# Side-chain replacements in a minibinder against a NIPSNAP family protein

The starting design was a helical minibinder of 93 residues, set against a NIPSNAP family protein from Pseudonocardiaceae.

Target sequence: MNAVQFRRYVIKPGAMADFLEWWRRIVPVREEHDFSLLFALQLPAVNEFVSAWRYSGPLSERERAYYADPRRRALAEESHRWAVRYAAAHGDPSPIAQTVEAGFTDGVEVRDAVAVHHFRTPVDGEDPGAVHSLA

Starting design: DEEERERKEREYEEIADEVFEEFLERNPNPSPEELELILVLKQVLLMLIESALKTGLSPEEFEEQARIIYRTAQERIDEARERERRRRRRRRR

Backbone model:
């Protein structure tokens, strides 16, 4: 089954540029664990970042392997070091532990398993009616 | 206040609907890959409404962000179409 995972990150004030540099290095690691990046963008007016990833098969096993990857763990350590410096520079009392994987953020919302119905191949002359099911 | 929030929400929804309809009009007869991006676009616009209500974006700021989302989705569709044109060119050789 193909599914889409959406991730919405609430970025700490002033952290977007550093987050984006870090996040770009996440992409190839995540892709080696059979996620396909569909969509990623920053939303500066709300200081948020959104990504959407296609995956198939068991999400839990895929994520477990991804987070155990030494490259991913090294990136997590970088984000923690960044967050420590940020807190020191800004006097921020917010605990970093709630967003362990990305120290650049005040929060992450994840929406798993948005079903993408398999589209059958249209028969000659058939309207691809899958669009109206989006309502 | 609750009335103001509901008014802003309807205004954001109207803008998002306009952006989404414009996207559909510019991309008739989408391929299966393009349909997936249309679904993603719809979901991201709904997320933007939630964020805008929380942060208090002006309607103009909201539309600007919605247009960024639209442009990004269009770029992905354009990339998919360019890949298809390259495949057709190779087959003609």
């Amino acid at each position: 089954m193909n599914a889409v995972q959406f991730r919405r990150y609430v970025i700490k004030p002033g952290a977007m540029a550093d987050f984006l540099e870090w996040w770009r290095r996440i992409v190839p690691v995540r892709e080696e664990h059979d996620f396909s990046l569909l969509f990623a963008l920053q939303l500066p007016a709300v200081n948020e970042f959104v990504s959407a990833w296609r995956y198939s098969g068991p999400l839990s096993e895929r994520e477990r392997a991804y987070y155990a990857d030494p490259r991913r763990r090294a990136l997590a350590e970088e984000s923690h070091r960044w967050a420590v410096r940020y807190a020191a520079a800004h006097g921020d009392p917010s605990p970093i532990a709630q967003t362990v994987e990305a120290g650049f953020t005040d929060g992450v919302e994840v929406r798993d398993a948005v079903a993408v119905h398999h589209f059958r191949t249209p028969v000659d002359g058939e309207d691809p009616g899958a669009v109206h099911s989006l309502a | 206040d609750e009335e103001e929030r509901e008014r802003k929400e309807r205004e954001y929804e109207e803008i998002a609907d306009e952006v989404f309809e414009e996207f559909l009009e510019r991309n008739p007869n989408p391929s299966p890959e393009e349909l997936e991006l249309i679904l993603v676009l719809k979901q991201v616009l709904l997320m933007l409404i939630e964020s805008a209500l929380k942060t208090g974006l002006s309607p103009e700021e909201f539309e600007e962000q919605a247009r960024i989302i639209y442009r990004t989705a269009q770029e992905r569709i354009d990339e998919a179409r360019e890949r298809e044109r390259r495949r057709r060119r190779r087959r003609r050789r």

The binder's second helix lay across the target's strands, with Val40, Val44 and Met47 against target Phe6. Salt bridges flanked this patch, joining binder Glu36 to target Arg54, and binder Glu50 to target Arg8 and Arg111. The third helix covered target Phe39, Leu41 and Leu43.

All structures and binding outcomes here were computed, not measured. Each variant was compared with the parent sequence, the best design up to that point.

## E36D/L57M/Q65G

Computed binding went down sharply with E36D/L57M/Q65G, and no reliable pose emerged. The shorter Asp36 may have strained the bridge to target Arg54, while Gly65 had no side chain to rest on target Leu43 and Ala45.

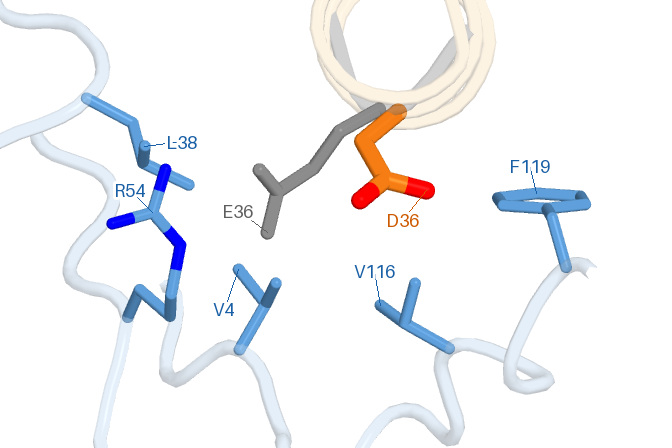
E36D overlaid on the parent's pose near target Leu38 and Arg54, with the old side chain gray, the new one orange and target residues blue. In every panel, a dashed line is a polar contact in that particular model; a bond that most other predictions lack is treated as absent in the text.

## Q65R/I68V/R76Y

The calculation strongly disfavored Q65R/I68V/R76Y, leaving the binder's placement uncertain. Gln65 had touched target Leu43 and Ala45, and Arg76 had hydrogen-bonded to the backbone of target Leu38. Disturbing either could have mattered, whereas Ile68 had lacked a steady partner.

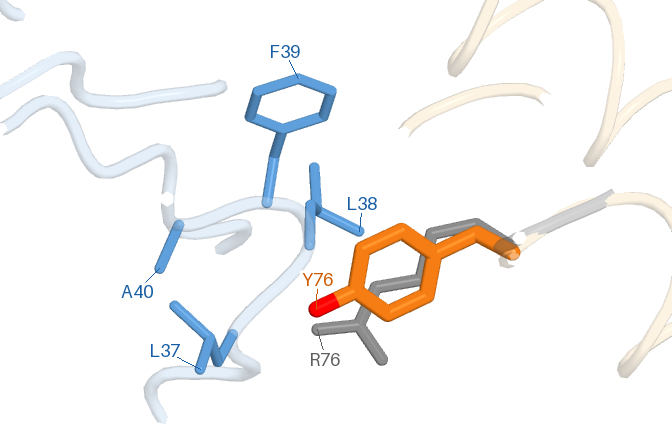
R76Y overlaid on the parent's pose near target Leu38 and Phe39.

## F20Y

F20Y was predicted to be very helpful and entered the parent sequence. Neither ring touched the target consistently, so direct contacts did not explain the gain. The added hydroxyl may have acted indirectly, since the pose shifted and binder Leu39 reached target Val114.

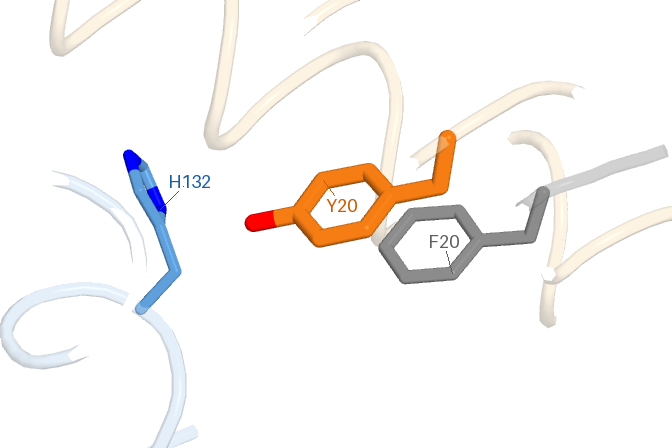
F20Y beside target His132.

## E33Q/L35H/V40I

E33Q/L35H/V40I was expected to hurt badly. Positions 33 and 35 only grazed the target before and after. The bulkier Ile40 kept target Phe6 and Phe39 but exchanged Ala52 for Leu38 as the pose moved, suggesting a poorer fit.

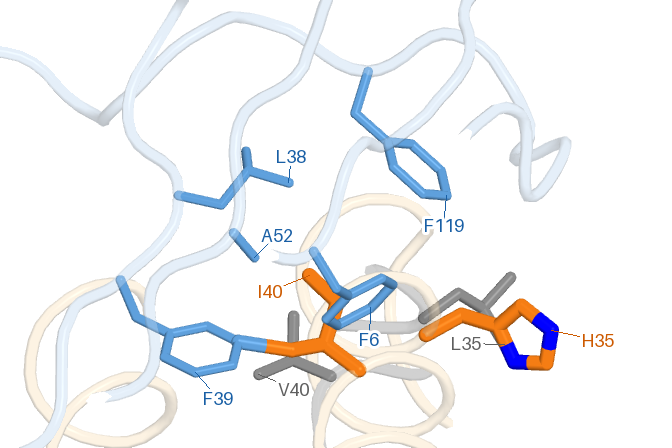
V40I and L35H near target Phe6, Phe39 and Phe119, with the old binder overlaid on the new pose.

## M47S

With M47S alone, computed binding fell steeply. Methionine had packed against target Phe6, Arg8 and Arg111, whereas serine offered only a hydrogen bond to Arg8. The binder shifted and its Val40 lost target Phe6, so in this setting the smaller residue probably left the patch underfilled.

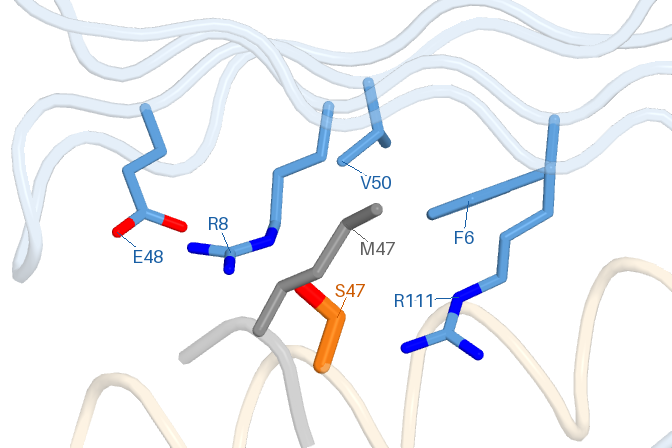
M47S near target Phe6, Arg8 and Arg111.

## E36D/Q43E/L57N

E36D/Q43E/L57N was predicted to be very harmful and yielded no dependable pose. It shortened the partner of target Arg54, put a charge where Gln43 had met target Phe6, and made position 57 polar beside target Ala45 and Val46. Any of these could have contributed.

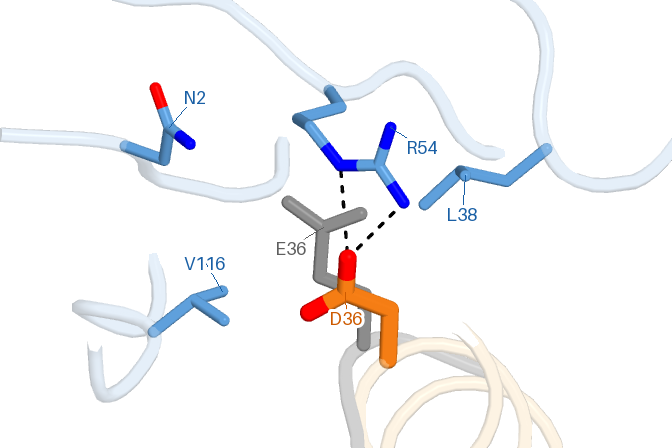
E36D near target Leu38 and Arg54.

## E33R/I68L/T72A

The calculation favored E33R/I68L/T72A, and all three replacements were carried forward. Ala72 preserved threonine's contacts with target Phe39 and Leu41, perhaps suiting that nonpolar surface better. However, Leu68 loosened from target Leu41, Arg33 approached the like-charged target Arg54, and binder Glu50 lost its bridge to target Arg8. The contacts left the gain largely unexplained.

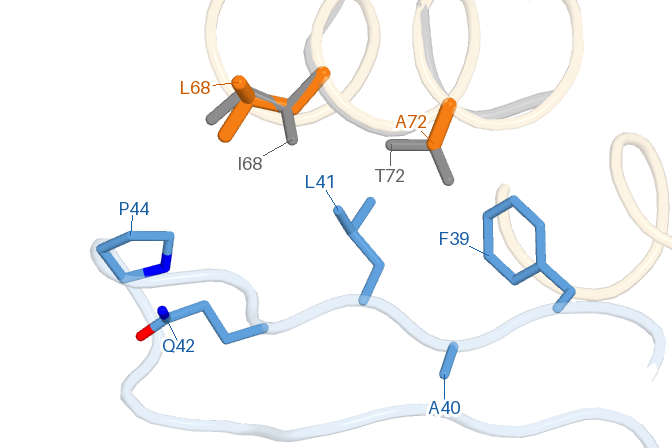
T72A and I68L near target Phe39, Leu41 and Pro44.

## L35Q

Computed binding went down with L35Q. Leucine had rested on target Pro122, while glutamine lay against target Phe119 and hydrogen-bonded to its backbone. Binder Val44 lost target Phe6 and binder Gln65 lost target Leu43, which may have outweighed the new polar contacts.

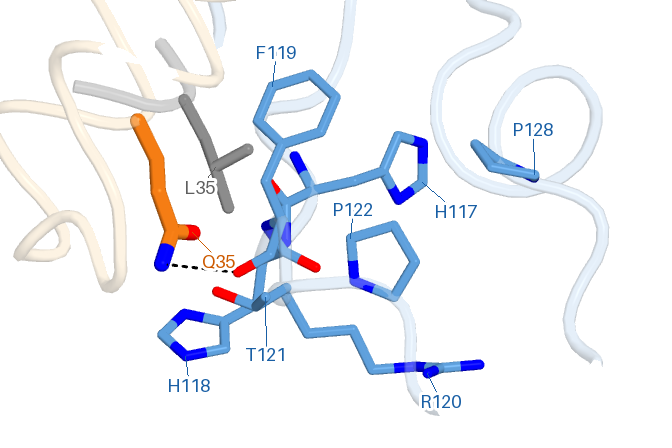
L35Q near target Phe119 and Pro122.

## Q43L/V44G/M47S

Q43L/V44G/M47S was expected to help, and this variant became the parent sequence. The pose shifted, and Leu43 packed against target Val4, Arg111 and Asp112, where glutamine had met Phe6. Gly44 gave up most of valine's packing. Ser47 now touched target Phe6 and hydrogen-bonded to Arg8 and Glu109.

M47S had been strongly disfavored alone, so its effect depended on its neighbors. Removing bulk at 44 and 47 together plausibly let the helix settle differently, with leucine supplying new packing.

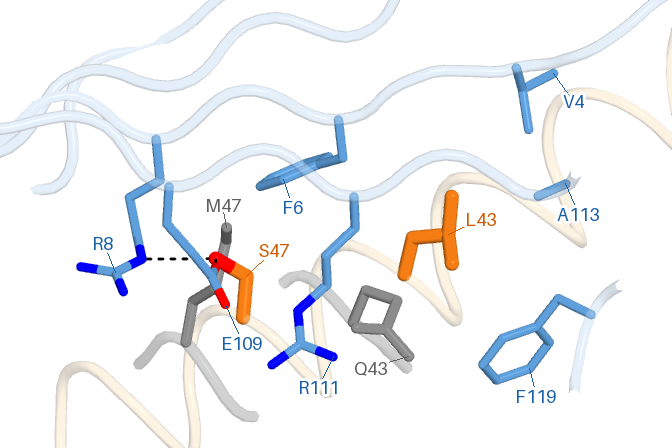
Q43L and M47S near target Val4, Phe6, Arg8, Glu109 and Arg111.

## R33A/V40A/G44V

R33A/V40A/G44V sent computed binding far down. Ala33 left target Arg54, and Ala40 retained only Phe39 from a pocket that also included Val4, Phe6 and Ala52. Val44 regained its earlier contacts, but binder Leu43 and Leu46 lost target Arg111. The restored bulk may have interfered with the new seating.

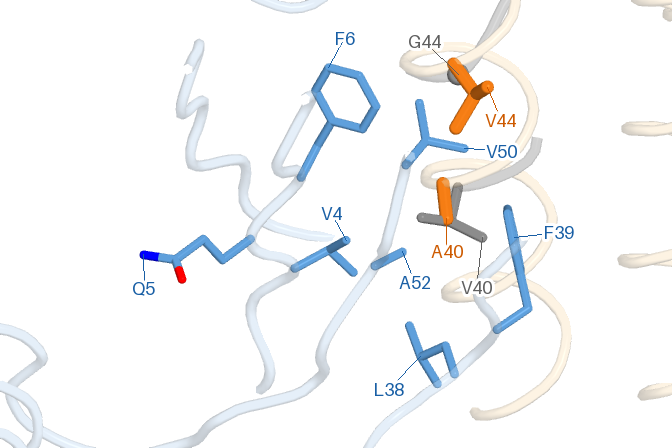
V40A and G44V near target Phe6, Phe39, Val50 and Ala52.

## R33M/V40F/A72D

R33M/V40F/A72D was heavily disfavored by the calculation, with no trustworthy pose. Besides the loss of Arg33 from beside target Arg54, phenylalanine probably crowded valine's pocket, and Asp72 would have brought a charge against target Phe39.

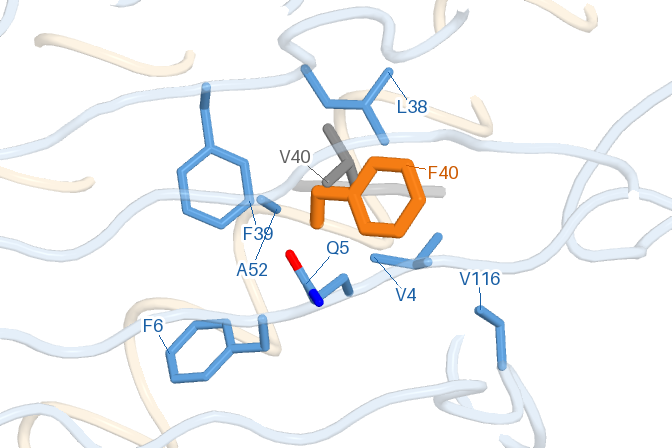
V40F near target Val4, Phe6, Phe39 and Ala52.

## E36Q

E36Q was predicted to be harmless, but offered no gain and was not kept. Glutamine lost the salt bridge while still packing against target Val4 and Arg54. Reach therefore seemed to matter more than charge here.

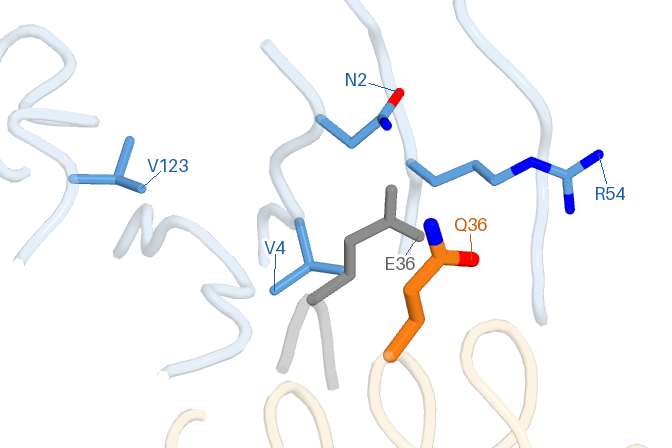
E36Q near target Val4 and Arg54.

## E13R

Computed binding stayed about level with E13R, so the parent sequence stood. Neither side chain had a steady target partner, which probably explained why reversing this first-helix charge mattered little.

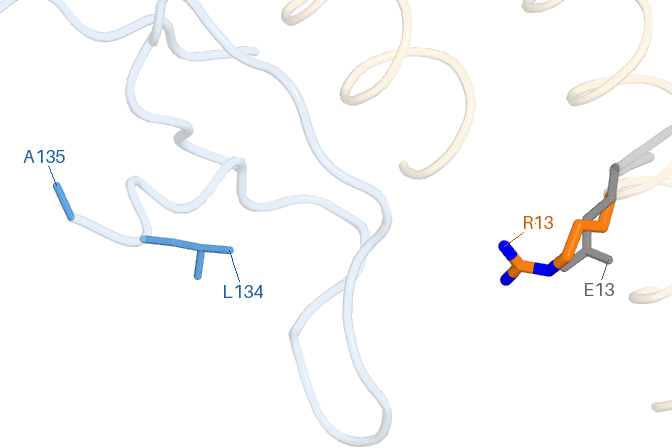
E13R near target Leu134 and Ala135.

## L35Q/L39E/V40A

L35Q/L39E/V40A was expected neither to help nor to hurt, and was set aside. Glu39 kept leucine's contacts with target Val4 and Ala113, while Ala40 again held only target Phe39. V40A was thus tolerable in this combination. Gln35, disfavored earlier, now touched target His117 and replaced a leucine that no longer had a steady partner.

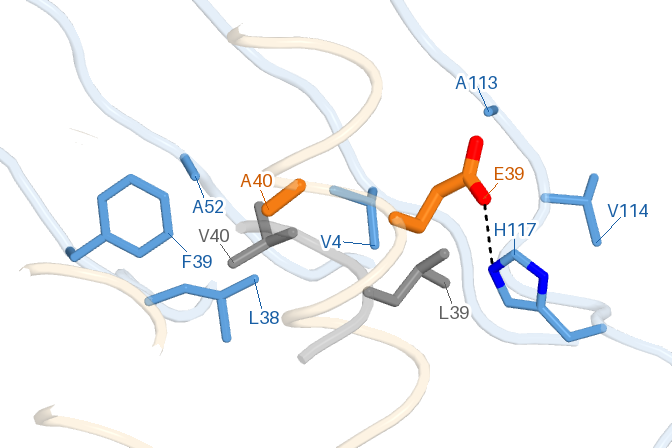
V40A and L39E near target Val4, Phe39 and Ala113.

## V40R/Q65F/L68Y

The calculation weighed heavily against V40R/Q65F/L68Y and could not place it reliably. Arginine was probably too long and too charged for valine's nonpolar pocket. Phe65 and Tyr68 also added bulk where their predecessors had met target Leu43.

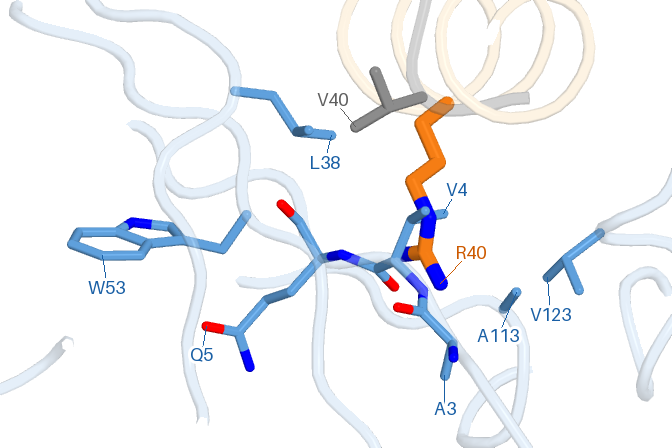
V40R overlaid on the parent's pose near target Val4, Leu38 and Trp53.

## E13K/A16G/L43I

E13K/A16G/L43I left computed binding essentially unchanged and was not adopted. Lys13 and Gly16 made no steady contacts, although Ala16 had brushed target Leu134. Ile43 kept target Arg111 and Asp112 and traded Val4 for Phe6 and Ala113, suggesting that either branched hydrocarbon could fill this site.

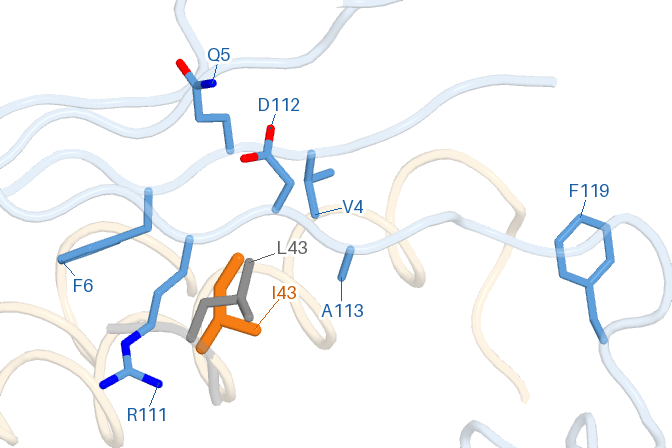
L43I near target Val4, Phe6, Arg111, Asp112 and Ala113.

## The final design

The best design combined F20Y, E33R/I68L/T72A and Q43L/V44G/M47S. Its computed binding was far above that of the start, and its interface was confidently modelled, with Tyr20 now resting on target Val131.

Final sequence: DEEERERKEREYEEIADEVYEEFLERNPNPSPRELELILVLKLGLLSLIESALKTGLSPEEFEEQARLIYRAAQERIDEARERERRRRRRRRR

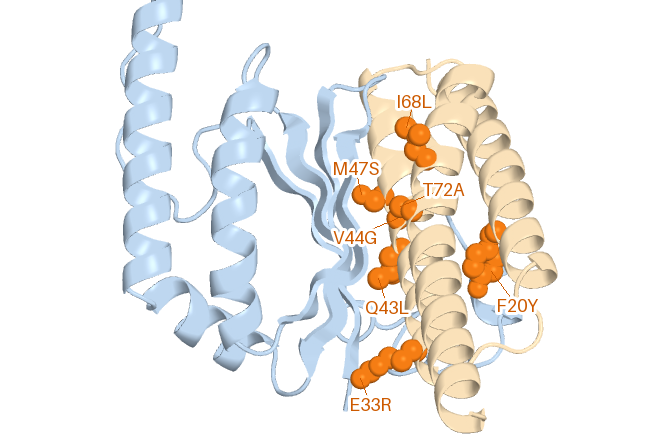
The final complex, with the target pale blue, the binder pale orange and side chains that differ from the start as orange spheres.

## What the target wants from a binder

The predictions favored compact nonpolar side chains over target Val4, Phe6 and Phe39. Valine suited binder position 40, alanine was tolerated in one setting, and every variant with a larger residue there fared much worse. Leucine or isoleucine served at 43, together with glycine at 44 and a hydrogen-bonding serine at 47. Tyrosine at 20 gave the only gain traceable to a single replacement.

Around this core, the favored design placed Glu36 against target Arg54, where glutamine also served, and Glu50 against target Arg111. Binder Leu57 and Gln65 covered the target loop at Ala45, while Ile69, Ala72, Ala73 and Arg76 surrounded target Phe39.

The predictions argued against introducing Ser47 alone. They also cautioned against shortening position 36, replacing Leu57 or Gln65, charging position 72, or restoring Val44 in the final arrangement, although those changes were tested only in combinations.